Q: The target is an ABM domain-containing protein: MTIAGVSPGSGSQARSEQSNGGLPMKHYAMSTRTISDAINTSGLLVVAQWEAKEGEADKVAAILDSFLPEAQKDPGTKLFLIGRGKDNPAQFLFYELFQDEAAFKAHAESAYFKTYIAEQALPLLAKRERTQYTLL

The starting binder is a nanobody: QVQLQESGGGLVQAGGSLRLSCAASGITVRSSILAWYRQTPGKQRERIAIIYLSGRIEYVDSVKGRFTISRDDAKNTMYLQMNSLIPEDTAVYYCNLIRDTGDTLRDFWGRGTQVTVSS

In silico complex, binder last:
């Protein structure tokens, strides 16, 4: 049984299965954004380093598990990675590539940022440093 | 330099009340995240009350309805009013202030004040 899927243009209100002549497939938030696409375009790079308060690292990680999909599907986000320190699990590295400064501002002012970062995560941190870079 | 100094701890009988104060110098309580933690020996510090940047207040279930966090911006002081105390509230209580400038976040701690609730 063959199912021909027609994808309307992408939009925030509707999700459709992309058709490559196949059946509906599971799509992750980054299925249309490859690392190659993100690297090959200009943008604003934001790097942040967090250190969780003693005893709070697992809680921070759990919050970030909920936050990450929201940040990755934000239309102004080209790439959004979070790593947890291999030797010090209280440390977290954020590697965030946005289309431009306006996209970064929209991310920082978003409802998901307010909920997960501003209200839940920041009170659990001992320190954070965030720095912006232009891509070369 | 930033200093936070707790006061108001001590020995109290079950059912009693205490008010803890945390006076800040070198930093303002206004526009900061403010919290109270407590710690019993051998356990990690636990956050029991918080005022978020938005002004929203939250408590852990074990203290809801009995404890009240507040601040007085004019005195640059935060408070924890503790009512209906029970022996399980015995701990060292710490105030915590988080200053976030957008790019840099630092937390600050007081030295702690002992609260002992006798049955």
């Amino acid at each position: 049984m063959t199912i021909a899927g027609v994808s309307p243009g992408s939009g925030s209100q509707a999700r459709s299965e992309q058709s490559n002549g196949g059946l509906p497939m599971k799509h992750y938030a980054m299925s249309t954004r490859t690392i190659s696409d993100a690297i090959n375009t200009s943008g604003l790079l934001v790097v942040a380093q967090w250190e969780a308060k003693e005893g709070e690292a697992d809680k921070v990680a759990a919050i970030l598990d909920s936050f990450l999909p929201e940040a990755q599907k934000d239309p102004g986000t080209k790439l959004f990675l979070i790593g947890r320190g291999k030797d010090n699990p209280a440390q977290f590295l954020f590697y965030e590539l946005f289309q431009d400064e306006a996209a970064f501002k929209a991310h920082a002012e978003s409802a998901y940022f307010k909920t997960y970062i501003a209200e839940q995560a920041l009170p659990l941190l001992a320190k954070r440093e965030r720095t912006q870079y232009t891509l070369l | 330099q930033v200093q936070l100094q707790e006061s108001g701890g001590g020995l109290v009988q079950a059912g009693g009340s205490l008010r803890l104060s945390c006076a800040a110098s070198g930093i303002t309580v206004r526009s900061s995240i403010l919290a109270w933690y407590r710690q019993t020996p051998g356990k990690q510090r636990e956050r029991i009350a918080i005022i978020y940047l938005s002004g929203r207040i939250e408590y852990v279930d074990s203290v809801k309805g009995r404890f009240t966090i507040s601040r007085d911006d004019a005195k640059n002081t935060m408070y924890l009013q503790m009512n209906s105390l029970i022996p399980e509230d015995t701990a060292v209580y710490y105030c915590n202030l988080i200053r976030d400038t957008g790019d840099t976040l630092r937390d600050f701690w007081g030295r702690g004040t002992q609260v002992t609730v006798s049955s």

Where do they meet?

A: Numbering each chain sequentially, the site centers on the target's helical Glu119, Leu122 and Pro123, loop residues Lys53 and Leu125, and a strand from Ala126 to Arg130, which pairs with the binder's CDR3 loop. All structures and outcomes here are computed, not measured.

Q: The first round makes Thr101→Asn and Asp107→Ser in CDR3. Thr101 has no steady contact; Asp107 salt-bridges target Lys53 and pairs backbones with Ala126. Is affinity gained or lost?

A: Predicted affinity rises, making this the template for further changes. Ser107 keeps Ala126 but gives up Lys53, while Asn101 stays unengaged. These contacts don't explain the gain.

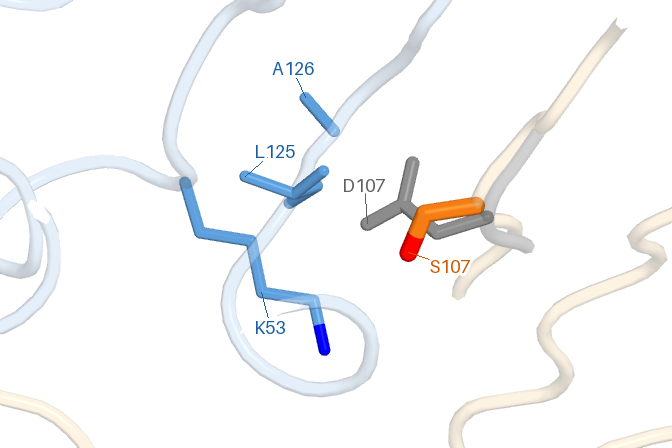
Asp107→Ser near target Lys53, Leu125 and Ala126, with the old side chain gray, the new orange and the target blue. Throughout, dashed lines are the polar contacts of just the one model drawn; the text follows the consensus of the predictions, so the two can differ.

Q: Binder Asn96 hydrogen-bonds to target Lys53, and Gly102's backbone to Arg128 and Arg130. Could Asn96→Asp with Gly102→Ser boost binding?

A: No, predicted binding falls sharply, and the template stays. No reliable pose emerges; the loop may need glycine's flexibility, but either change could be responsible.

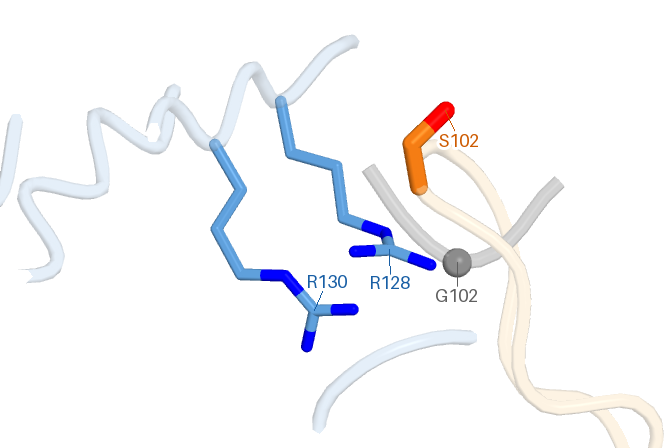
Gly102→Ser beside target Arg128 and Arg130.

Q: In CDR3, Ile98 rests on target Pro123, while Asp103 holds Arg130 through backbone pairing, packing and a salt bridge. Is Ile98→Val with Asp103→Glu a gain-of-binding variant?

A: No, it is predicted to lose heavily, and its placement is uncertain. Glutamate keeps the charge, but its extra length may fit poorly.

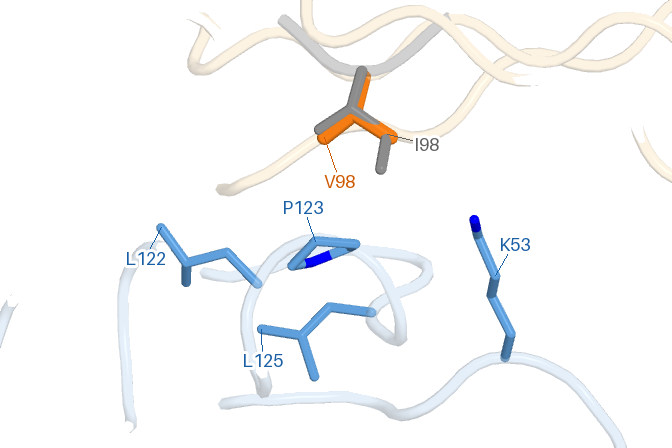
Ile98→Val overlaid on the earlier pose, near target Lys53, Leu122, Pro123 and Leu125.

Q: CDR2's Tyr52 lies against target Glu119 and Pro123, and Ile98 against Pro123. Does Tyr52→Asn with Ile98→Val retain less affinity?

A: No, it is predicted to hold more and becomes the template. Both smaller residues only graze the target. Binder Ile33 gains packing against Leu122, while Asp103 loses its packing against Arg130. Less bulk may let the helix settle better, though neither change is isolated.

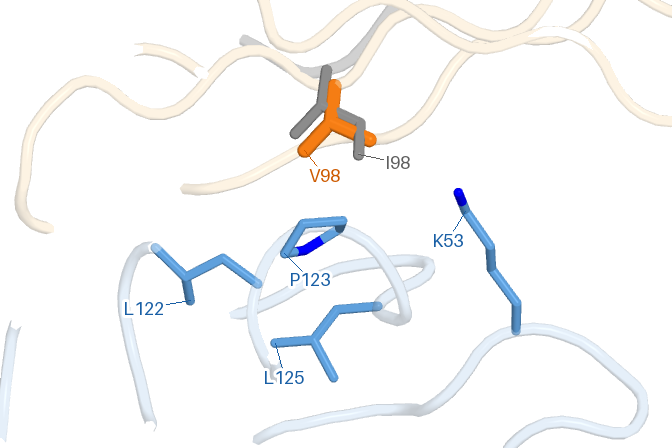
Ile98→Val near target Lys53, Leu122, Pro123 and Leu125.

Q: CDR2's Ser54 brushes target Glu119, and CDR3's Arg106 salt-bridges Glu129. Do Ser54→Thr and Arg106→Tyr improve or worsen binding?

A: They greatly worsen predicted binding. Neither new residue keeps a steady contact, and losing the charge pair is a plausible cause.

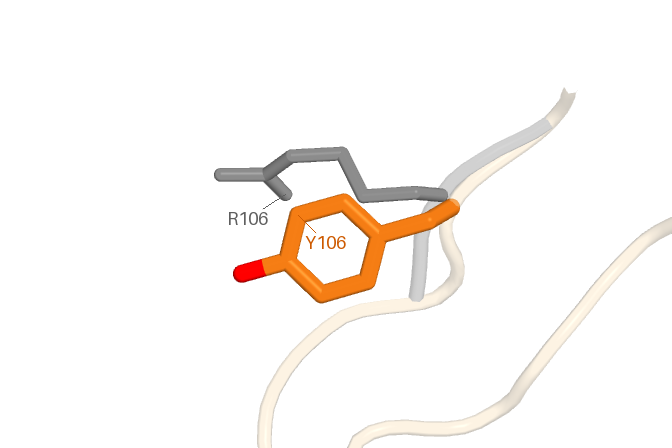
Arg106→Tyr, with the old binder overlaid on the new pose and no target residue close enough to draw.

Q: Gly102→Ala and Arg106→Thr alter the glycine bonded to target Arg128 and Arg130, and Glu129's salt-bridge partner. Does affinity rise or fall?

A: Modelled affinity falls steeply, with no dependable pose. Alanine may restrict the loop, and threonine cannot supply the positive charge.

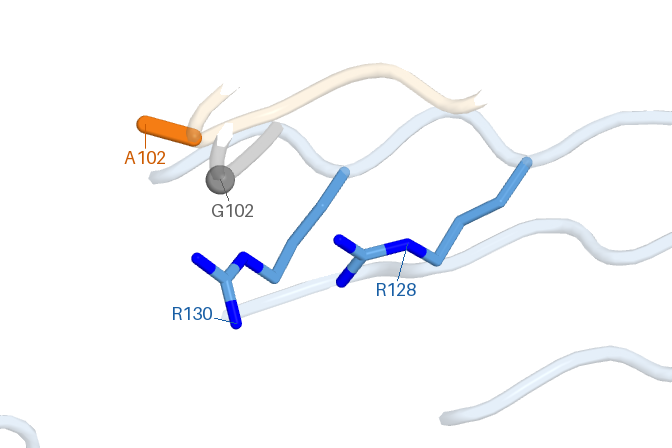
Gly102→Ala beside target Arg128 and Arg130.

Q: CDR3's Leu105 nestles among target Leu122, Leu125, Lys127 and Arg128, pairing backbones with Arg128, while Arg106 bridges to Glu129. Could Leu105→Tyr with Arg106→Lys strengthen binding?

A: No, expected binding is far weaker, and the new contacts are uncertain. Lysine preserves the charge, so tyrosine's bulk is suspect, although arginine's shape may also matter.

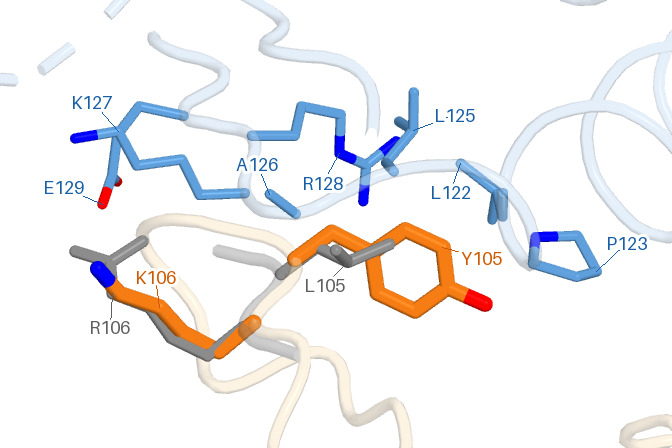
Leu105→Tyr and Arg106→Lys overlaid on the earlier pose, near target Leu122, Leu125, Lys127, Arg128 and Glu129.

Q: Binder Val98 skims target Lys53, Leu122, Pro123 and Leu125; Leu105 packs nearby and bonds to Arg128's backbone. Should Val98→Ile with Leu105→Pro count as a gain?

A: No, it is a large predicted loss, without a trustworthy pose. Earlier templates accommodate Ile98, which points toward proline, a residue with no backbone NH for strand pairing.

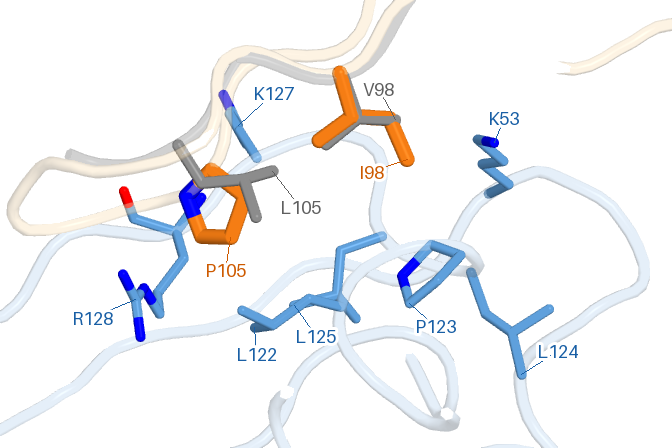
Leu105→Pro and Val98→Ile overlaid on the earlier pose, near target Leu122, Pro123, Leu125 and Arg128.

Q: Asn96→Asp and Leu105→Trp replace target Lys53's hydrogen-bond partner and that same packed leucine. Is less affinity retained?

A: Yes, far less is predicted, and the pose is unresolved. Tryptophan may be too large for leucine's niche, though Asp96 could share the blame.

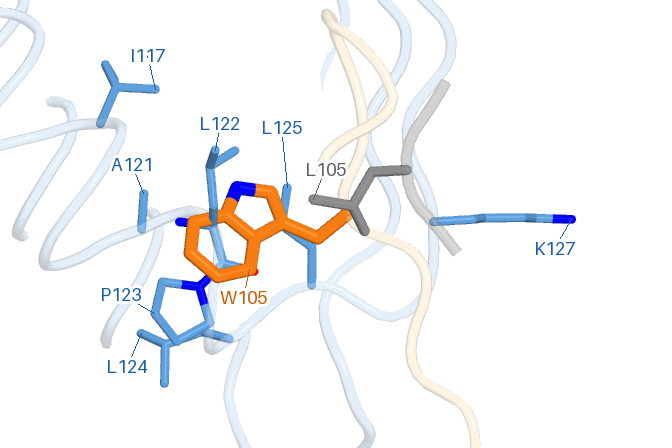
Leu105→Trp overlaid on the earlier pose, near target Ile117, Ala121, Leu122 and Leu125.

Q: Binder Arg106 pairs with target Glu129, and Ser107 sits against Ala126, bonding to its backbone. Do Arg106→Ser and Ser107→Met help or hurt?

A: They hurt computed binding badly, leaving no clear placement. Serine removes the charge, and methionine may crowd the strand.

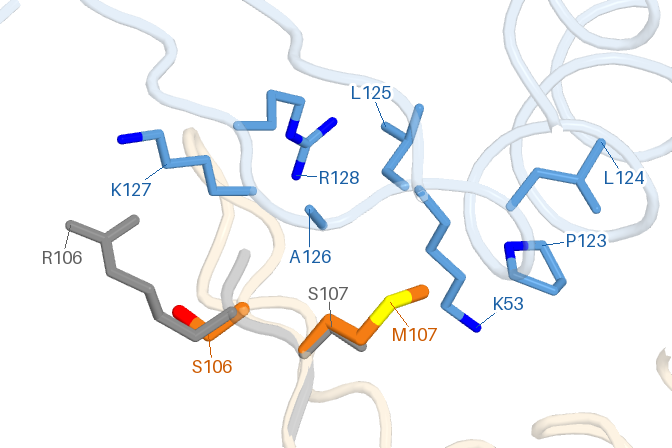
Ser107→Met and Arg106→Ser overlaid on the earlier pose, near target Lys53, Ala126 and Lys127.

Q: CDR3's Asp100 salt-bridges target Arg128, while Ser107 holds Ala126. Does Asp100→Gly with Ser107→Arg gain or lose affinity?

A: It loses much of its predicted affinity, and no pose is convincing. Glycine cannot form the bridge, and arginine may be repelled by target Lys53.

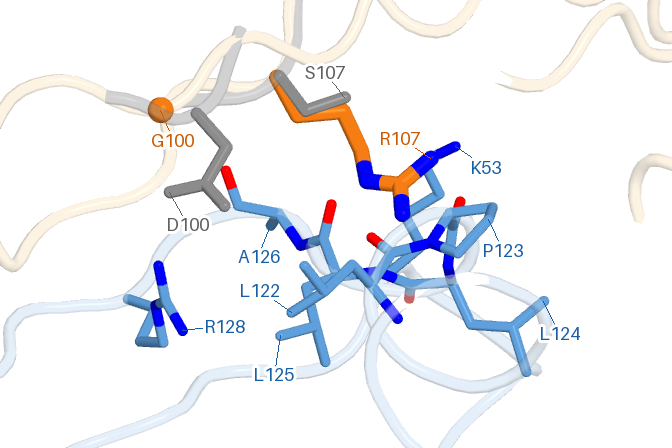
Ser107→Arg and Asp100→Gly overlaid on the earlier pose, near target Lys53, Ala126 and Arg128.

Q: CDR3's Arg99 has no lasting contact; Asp103 has a backbone bond and a salt bridge with target Arg130. Could Arg99→Tyr with Asp103→Asn boost binding?

A: Yes, predicted binding improves, and this becomes the template. Tyr99 stays unengaged, and Asn103 keeps only the backbone bond. The salt bridge seems dispensable, but the contacts leave the gain unexplained.

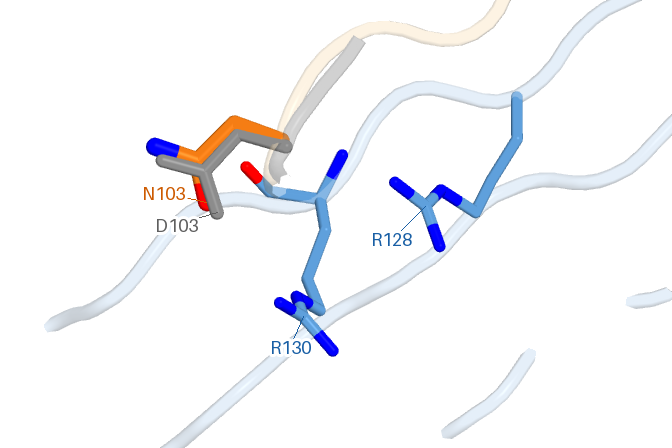
Asp103→Asn beside target Arg128 and Arg130.

Q: Binder Asn96 hydrogen-bonds to target Lys53, and Thr104 both touches and hydrogen-bonds to Glu129. Is Asn96→Gln with Thr104→Pro a gain?

A: No, modelled binding drops sharply, with no reliable pose. Proline removes the hydroxyl and may distort the paired strand, while glutamine may be too long.

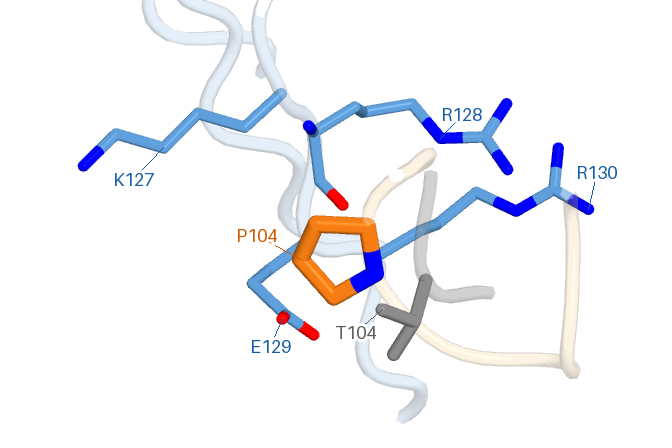
Thr104→Pro overlaid on the earlier pose, near target Lys127 through Arg130.

Q: In CDR2, Asn52 now packs against and hydrogen-bonds to target Glu119, which Arg56 salt-bridges. Does Asn52→Lys with Arg56→His retain less affinity?

A: No, predicted affinity is about the same, so the template stays. Lys52 lies against Glu119 and bonds to its backbone, while His56 only brushes it. Lysine's charge may offset the lost bridge.

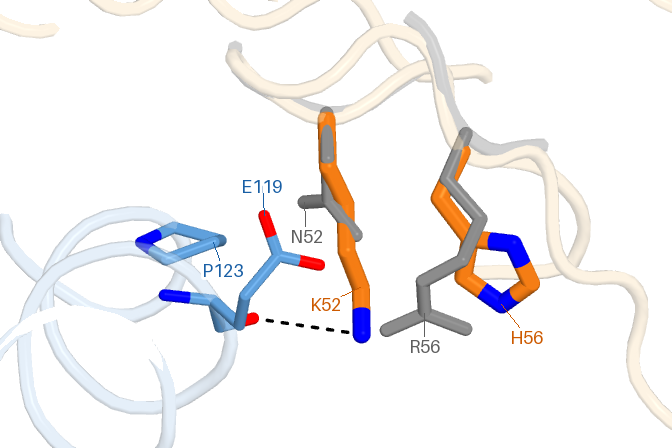
Asn52→Lys and Arg56→His near target Glu119 and Pro123.

Q: Binder Asp100 bridges to target Arg128, and Asn103 pairs backbones with Arg130. Do Asp100→Thr and Asn103→Asp improve or worsen binding?

A: They worsen predicted binding greatly. The pose shifts, neither new residue holds a contact, and binder Arg106 loses packing against Lys127. Earlier templates carry Asp103, so losing Asp100 is the likelier cause.

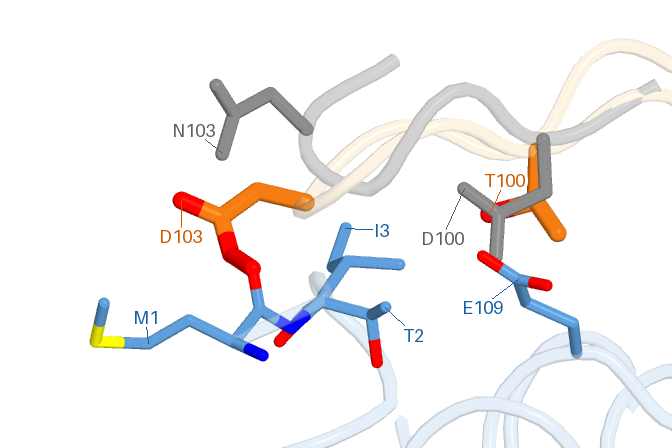
Asn103→Asp and Asp100→Thr, with the old binder overlaid on the new pose, near target Met1, Thr2, Ile3 and Glu109.

Q: Which design is best overall?

A: The one carrying Tyr52→Asn, Ile98→Val, Arg99→Tyr, Thr101→Asn, Asp103→Asn and Asp107→Ser. It has a confidently modelled interface and far better predicted binding than the start: QVQLQESGGGLVQAGGSLRLSCAASGITVRSSILAWYRQTPGKQRERIAIINLSGRIEYVDSVKGRFTISRDDAKNTMYLQMNSLIPEDTAVYYCNLVYDNGNTLRSFWGRGTQVTVSS

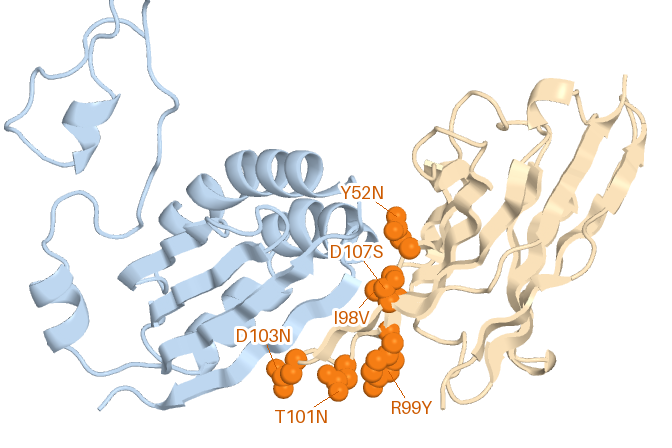
The final complex, with the target pale blue, the binder pale orange and side chains that differ from the start as orange spheres.

Q: What does this target want from a binder?

A: The predictions favor a CDR3 that pairs backbones with the target strand through binder positions 103, 105 and 107. Around that pairing, they favor acidic Asp100 for Arg128, flexible Gly102, Thr104's hydroxyl and Arg106's charge for Glu129, and aliphatic Leu105 against Leu122 and Leu125. Small, neutral polar residues suffice at 103 and 107.

At the helix, the binder's hydrophobic Ile33 and Ile50 cover Pro123, while Asn52, Ser54 and Arg56 give Glu119 polar partners. Binder Tyr37, Asn96 and Trp109 surround target Lys53.

The predictions disfavor proline at 104 or 105, aromatics at 105, long side chains at 107, and replacing Asn96, Asp100, Gly102 or Arg106. Because the changes come in pairs, each single-position preference remains an inference.